The target is a family 2 N-acetylmuramoyl-L-alanine amidase from Paenibacillaceae: MKLVDLRGKLPIHKTKRYKTRRLTDIRSIAIHHSLTLTGSPEAFATYHVSTNGWPGIAYAFVVQRDGTVYKCWDPEIVTYHVGNSNKHSLGICLVGDFRSQQPTPEQYQATIELVRQLRSVIPTAQQIKGHSEYPGYSWKACPVINMNKFRDDLDQISERDEGMNASEKAAFEALERKVTSLENSKNILKKGLQEQGSTIKKQSARIAELERMHYMEVPSWAKTAVNEALAAGLIDTPSGSSYDFYRLIAVLYRAGMIKKGDV

The starting binder is a nanobody: EVQLVESGGGVVQPGRSLRLSCAASGSNIEEFRMHWVRQAPGKGLEWIGWIRVDGRTKYNPSLKSLVTISRDDSTNTLYLQMNSLRAEDTAIYYCARADPLHFSVYLDYWGKGTLVTVSS

Computed backbone of the complex, before any changes:
């Protein structure tokens, strides 16, 4: 793989700095996509610093679509990429939006090679996880690749490819293209399912909002008016009504229109 | 599990000040942008503002002069200071956490809310 060292060369925050860790604190390697069709370490660093107010780029490594690997931080730097798991996880970002595209072959292979090197240098970093496989992130569309296949490919070596004749190699490559096509179809379906999950979460929040507006307890600002309306026999169920109902009762009370026997 | 718990709500007279707290557990908030959002009776959600990791804030323009958001990362607590309270500030007040790693904002954890009632 081609490695370009960008440590010390990317935008950083004026005053904020990432914390450090021991290499042995790293238990996992996190795979991300940028969720952008194009990108660069410089663009990501600018966004993370200028928009988020973070100390710098949130990834230790960025893998470009041409397979170039950019080193952004030493592994000892704790970056903000997986929340509560940050201290124990090293972040790799592949440039792309894998909801609508796939990693390029160069990008995928470079990531495999990078992860193998990192596991060799950091023996404690044995778990390889997508962002959505971390606690609290199961709804996140990141990295939107087949992580089981990625882990299988990581543990398999290319000795089978080296031992194959030309006919076997062509068949293997044809099979790889078919697997890639099926994985893309699966990722499209997974993305659709994840979007439905996000929609359901938004709809649940909207339902809770509507319920609070329409099935509320008697608000304190309307209690006197509602108590008078109840005593006058104008209403019979004071709680569990809407905001507009209580506003109207309060308006009628303020206007002197709540009187015993006016039903 | 990640929990956000708001407190400091209650009944307050118009013109007074009130400070709400949001205590986080199961998650260290120091790495996250934090939001305050409110919902008045019969209304939709209204964004109050956010505070970045570096302490920079942004507010809803209609509330900017009345509110201040702060954070104390050592106690894992978010604050909302509200001044010159009015009857229209009666609402349920929520804190929420954002993870802005990508170029979109998603509020992944919300508190249950605390009710503030402004009345004489």

The site on the target is built mostly from loops, with some helix and strand. It mixes aromatic residues (Tyr47, Trp54, Tyr80), polar ones (Asn52, Asn84) and several lysines. Residues are numbered sequentially along each chain, without an antibody scheme. All structures and outcomes here are computed, not measured.

## Variant 1: L101D

Q: Would L101D, in CDR3, be expected to disrupt binding?

A: Yes, predicted binding weakens. Binder Leu101 rests against target Trp54, Tyr59 and His81. Aspartate trades these rings for a salt bridge to target Lys140, apparently a poor exchange. The starting design remains the current lead.

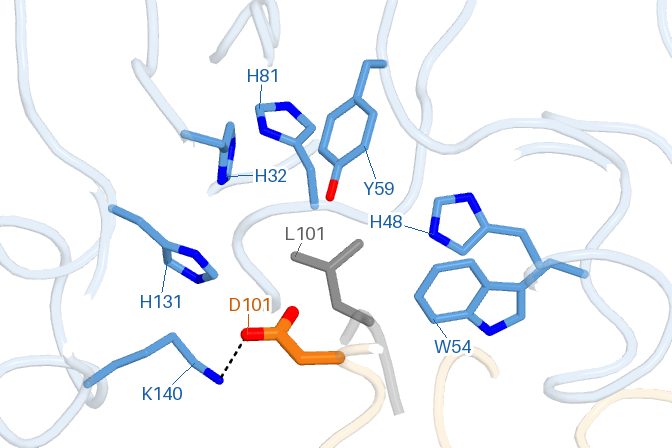
L101D near target Trp54, Tyr59, His81 and Lys140, with the old side chain gray, the new one orange and target residues blue. Throughout, dashed lines are the polar contacts of just the one model drawn; a bond that most other predictions lack is treated as absent in the text.

## Variant 2: E30I

Q: Can E30I, in CDR1, be regarded as beneficial?

A: No, it is predicted to be very detrimental. Binder Glu30 forms a salt bridge with target Lys19, which isoleucine cannot do. That loss may be the cause, but the variant cannot be placed reliably.

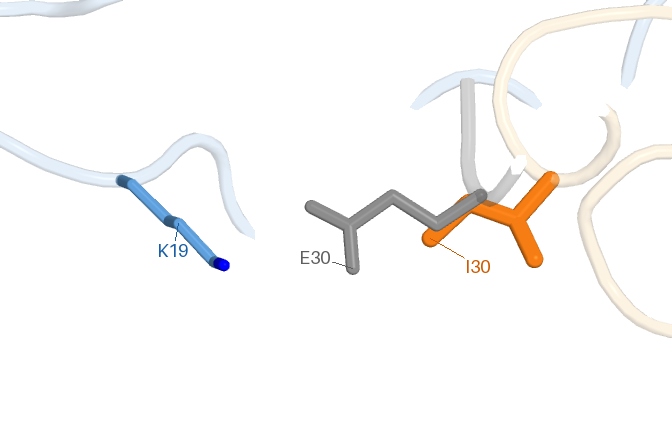
E30I beside target Lys19.

## Variant 3: N28D

Q: Would N28D be preferred over the current lead?

A: Yes, it is predicted to bind better. Asn28 in CDR1 only grazes target Asn84, whereas aspartate forms a salt bridge with target Lys87. The charge pair seems to outweigh a lost contact between binder Phe103 and target Phe44. N28D is carried forward.

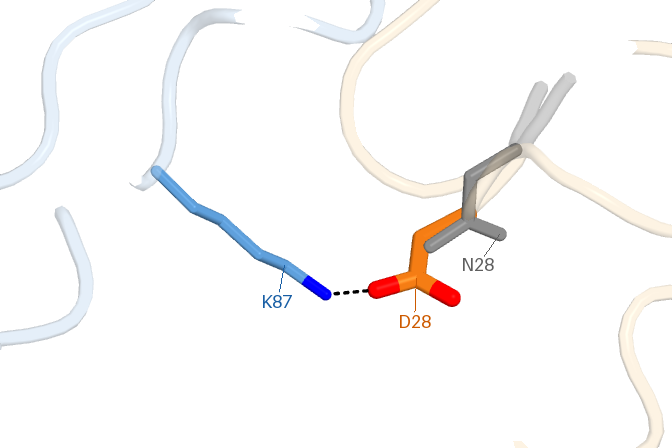
N28D beside target Lys87.

## Variant 4: E31I

Q: Is E31I predicted to improve on the current lead?

A: No, they are roughly equal, and the lead stays. Glu31 in CDR1 lies against target Tyr80 and hydrogen-bonds to target Asn86. In a shifted pose, isoleucine keeps the Tyr80 contact and adds target Gly83, perhaps offsetting the lost bond.

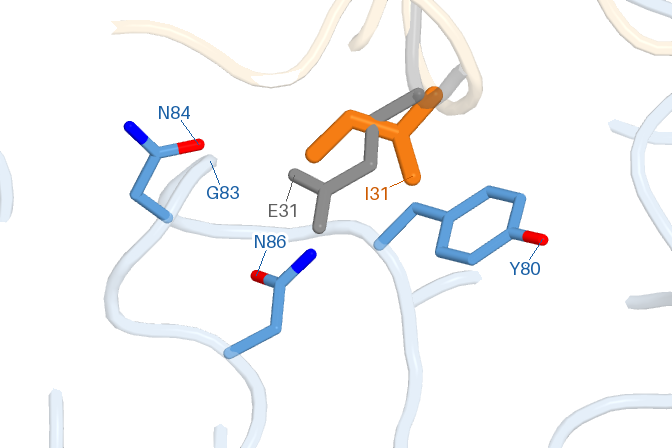
E31I near target Tyr80, Gly83 and Asn86, with the old binder laid onto the new pose.

## Variant 5: L101D

Q: How does L101D affect recognition with N28D in place?

A: Predicted recognition suffers badly. Aspartate again leaves leucine's aromatic partners for target Lys140. The pose shifts, and binder His102 loses its hold on target Lys140 and the His33 backbone, suggesting that the damage spreads along CDR3.

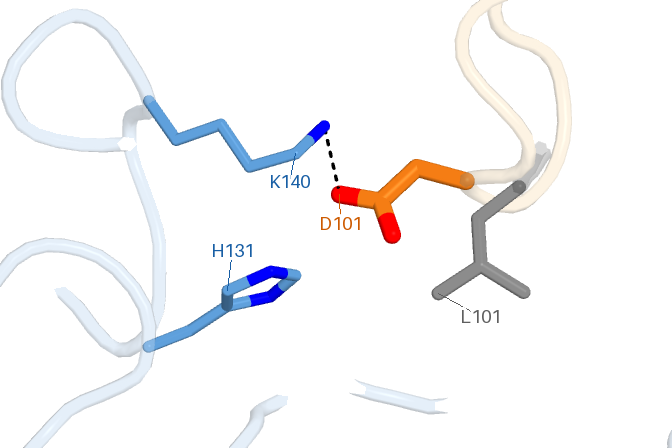
L101D near target His131 and Lys140, with the old binder laid onto the new pose.

## Variant 6: F32N

Q: What would you expect F32N to do to binding strength?

A: Weaken it greatly, according to the prediction. Phe32 in CDR1 sits against target Gly83, while asparagine finds no lasting partner. Glycine leaves its backbone exposed, and a broad ring probably covers that surface better than a small amide.

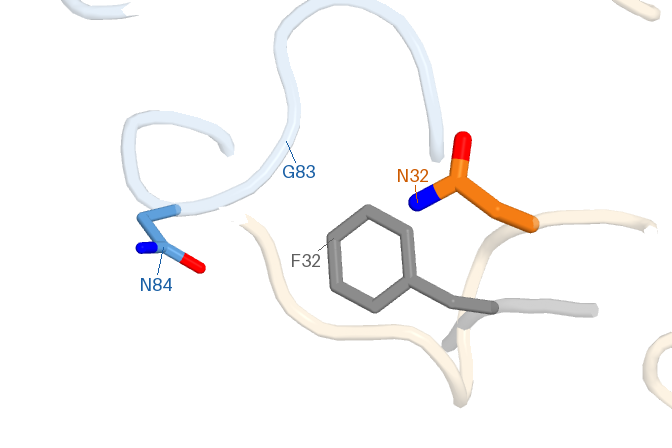
F32N near target Gly83 and Asn84.

## Variant 7: R52H

Q: Would R52H, in CDR2, be expected to disrupt binding?

A: Yes, predicted binding is severely disrupted. Binder Arg52 hydrogen-bonds to the backbone of target Ser50 and Thr51 and leans on Asn52. Histidine may be too short to do the same, though no dependable pose emerges to confirm it.

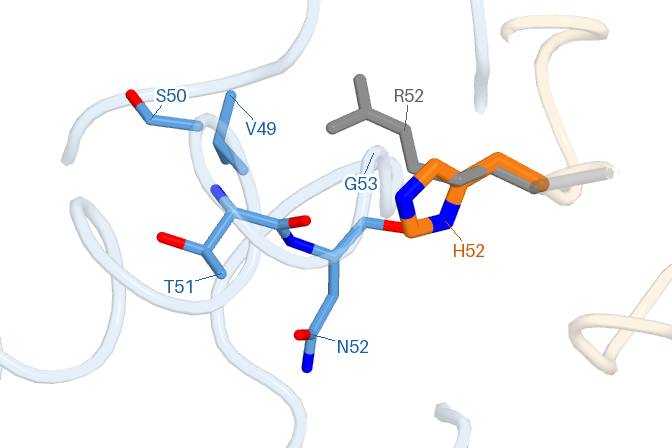
R52H laid onto the earlier design's pose, near target Ser50, Thr51 and Asn52.

## Variant 8: Y109H

Q: Can Y109H, in CDR3, be counted as beneficial?

A: No, it is computed to be strongly detrimental. Binder Tyr109 only brushes target Gly136, and histidine only brushes target Gly136 and Trp139. These contacts do not explain the drop.

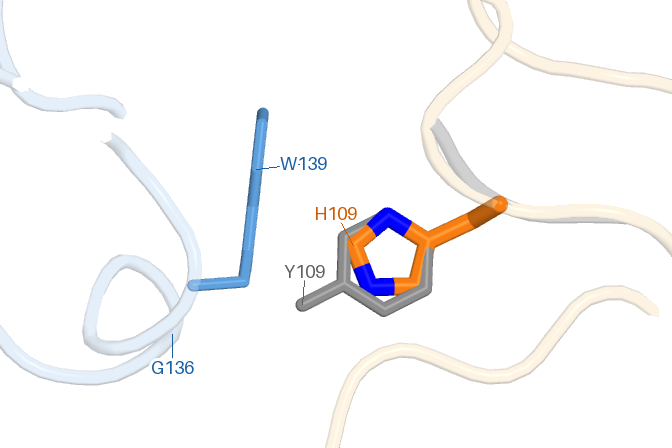
Y109H near target Gly136 and Trp139, with the old binder laid onto the new pose.

## Variant 9: G26S

Q: Would G26S be preferred over the current lead?

A: No, neither is predicted to bind better. This CDR1 position hydrogen-bonds to target Asn84 through its backbone, which serine also manages. The lead keeps glycine.

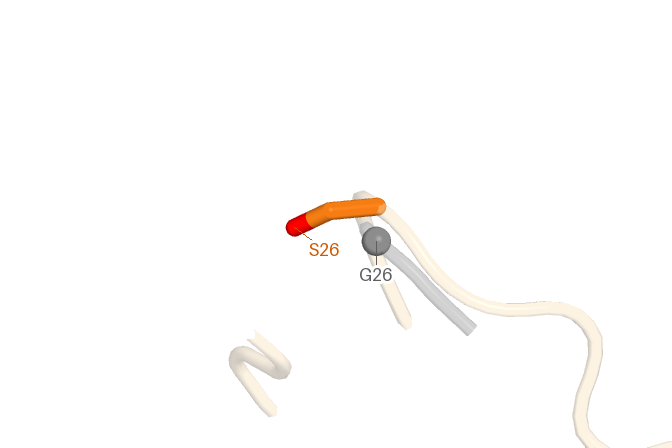
G26S, with the old binder laid onto the new pose and no target residue close enough to draw.

## Variant 10: R33Q

Q: Is R33Q predicted to be an improvement on the current lead?

A: Yes, an improvement. Arg33 in CDR1 skims target Thr51 and Asn52, and glutamine makes no consistent contact, so the contacts offer no clear reason. Shedding positive charge might suit a site with several lysines. The lead becomes N28D+R33Q.

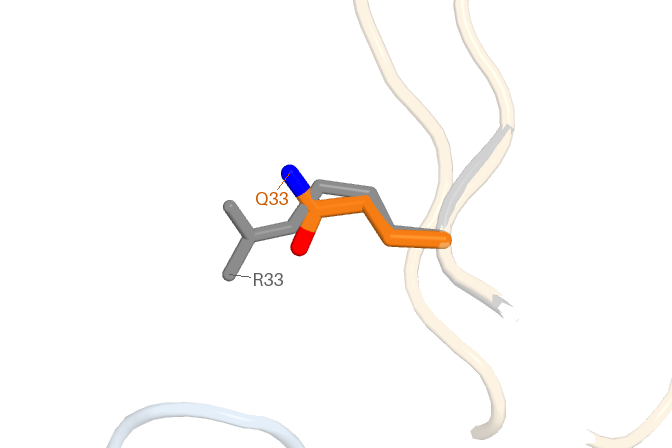
R33Q, with the old binder laid onto the new pose and no target residue close enough to draw.

## Variant 11: R52Y

Q: What effect does R52Y have on recognition of the target?

A: Predicted recognition is essentially the same, so arginine stays. Tyrosine keeps the packing against target Thr51 and Asn52 but loses arginine's hydrogen bonds. The pose shifts, and binder Arg56 bonds to the Thr51 backbone instead. That stand-in and the larger ring may explain why tyrosine is tolerated where histidine, on an earlier lead, is not.

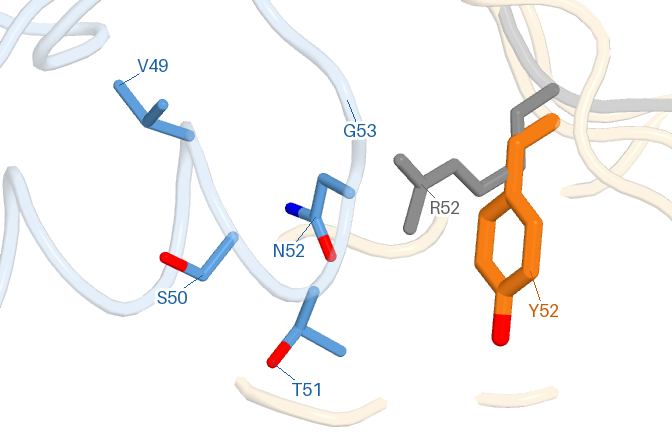
R52Y near target Ser50, Thr51 and Asn52.

## Variant 12: L101D

Q: What should L101D do to binding strength in the N28D+R33Q lead?

A: It is predicted to weaken it sharply. The salt bridge to target Lys140 again replaces leucine's packing, and the pose moves. Binder His102 loses the same contacts as before, and binder Pro100 parts from target Asn52.

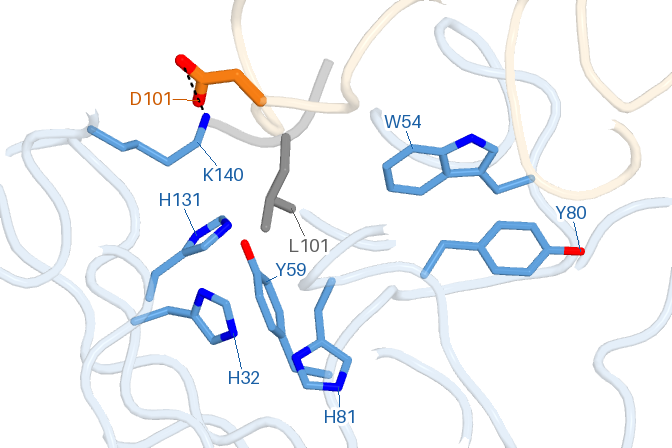
L101D near target Trp54, Tyr59, His81 and Lys140.

## Variant 13: G26S

Q: Would G26S be expected to disrupt binding now that R33Q is present?

A: Yes, predicted binding is weaker. The backbone bond to target Asn84 survives, but the pose shifts, and binder Asp99 swaps a hydrogen bond to target Tyr137 for a salt bridge to target Lys140. R52Y makes that swap without penalty, so the cause is unclear.

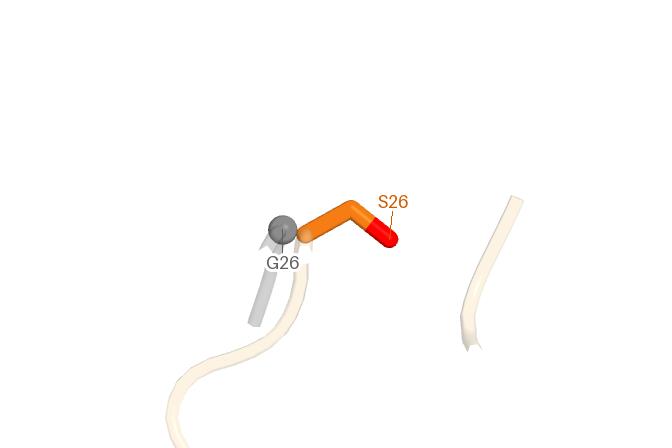
G26S, with no target residue close enough to draw.

## Variant 14: L101R

Q: Can L101R be regarded as beneficial for engaging the target?

A: No, it is predicted to be highly detrimental, and its placement is uncertain. With both charges faring poorly, the likely lesson is that target Trp54, Tyr59 and His81 prefer a nonpolar partner such as leucine.

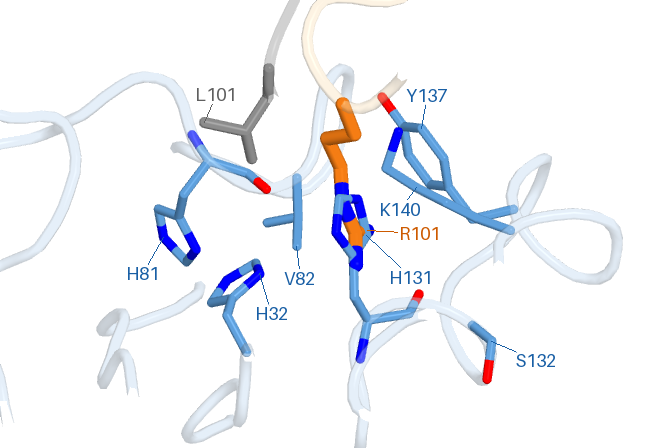
L101R laid onto the earlier design's pose, near target His81, Tyr137 and Lys140.

## Variant 15: D54L

Q: Would D54L be preferred over the current lead?

A: No, the lead is predicted to bind far better. Asp54 in CDR2 hydrogen-bonds to target His13 and nestles against target Gly53. Leucine's side chain cannot make that bond, a plausible cause, although the variant yields no trustworthy pose.

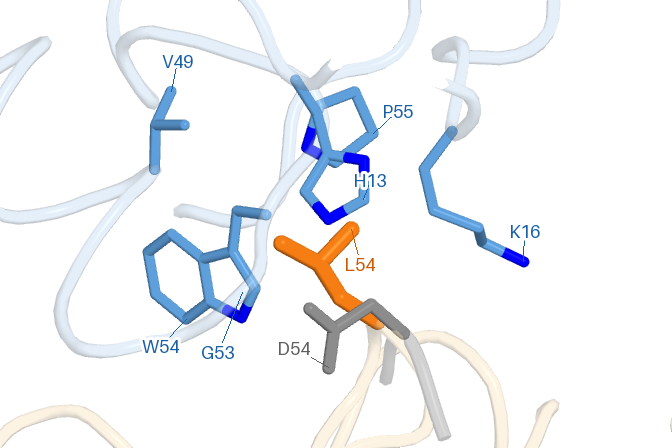
D54L laid onto the earlier design's pose, near target His13, Lys16 and Gly53.

## Variant 16: P100Q

Q: Is P100Q predicted to improve on the current lead?

A: Yes, it is an improvement and is kept. Like proline, glutamine lies against target Asn52 and Trp54, but it also hydrogen-bonds to Asn52 through both side chain and backbone. As the pose shifts, binder Asp99 leaves target Tyr137 for Trp139 and Lys140, and binder Leu101 gains a backbone bond to target His48. The new bonds, perhaps helped by releasing proline's constraint on CDR3, may account for the gain.

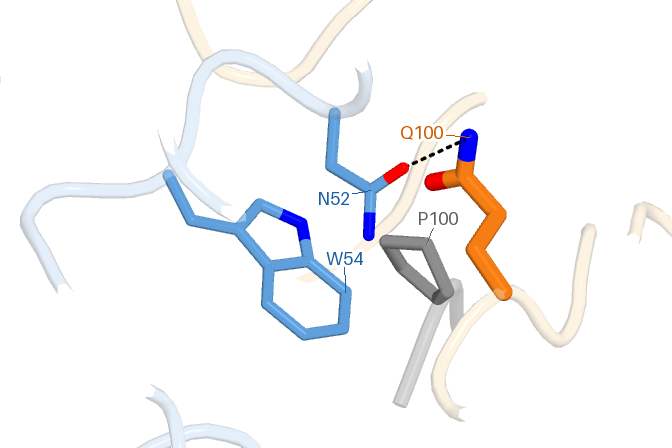
P100Q beside target Asn52 and Trp54.

## What this target wants

The best design overall is N28D+R33Q+P100Q, predicted to bind far better than the start: EVQLVESGGGVVQPGRSLRLSCAASGSDIEEFQMHWVRQAPGKGLEWIGWIRVDGRTKYNPSLKSLVTISRDDSTNTLYLQMNSLRAEDTAIYYCARADQLHFSVYLDYWGKGTLVTVSS

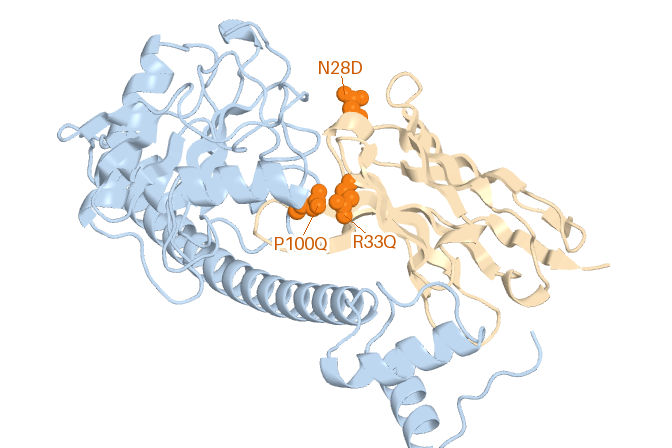
The whole final complex, with the target pale blue, the binder pale orange and the side chains changed by N28D+R33Q+P100Q as orange spheres.

In CDR3, the predictions favor a hydrogen-bonding glutamine at 100, facing target Asn52, and a nonpolar leucine at 101, among the target's aromatic rings. Binder His102 and Phe103 extend this surface, though neither is varied.

In CDR1, they favor acids at 28 and 30, opposite target Lys87 and Lys19, along with phenylalanine at 32 and glutamine over arginine at 33. Position 31 accepts glutamate or isoleucine. In CDR2, they favor a large arginine or tyrosine at 52, and aspartate at 54 for target His13.

The predictions argue against either charge at binder position 101, hydrophobic replacements for the acids at 30 and 54, asparagine at 32 and histidine at 52. They also favor keeping binder Gly26 and Tyr109, a reminder that a position with little side-chain contact is not necessarily free to change.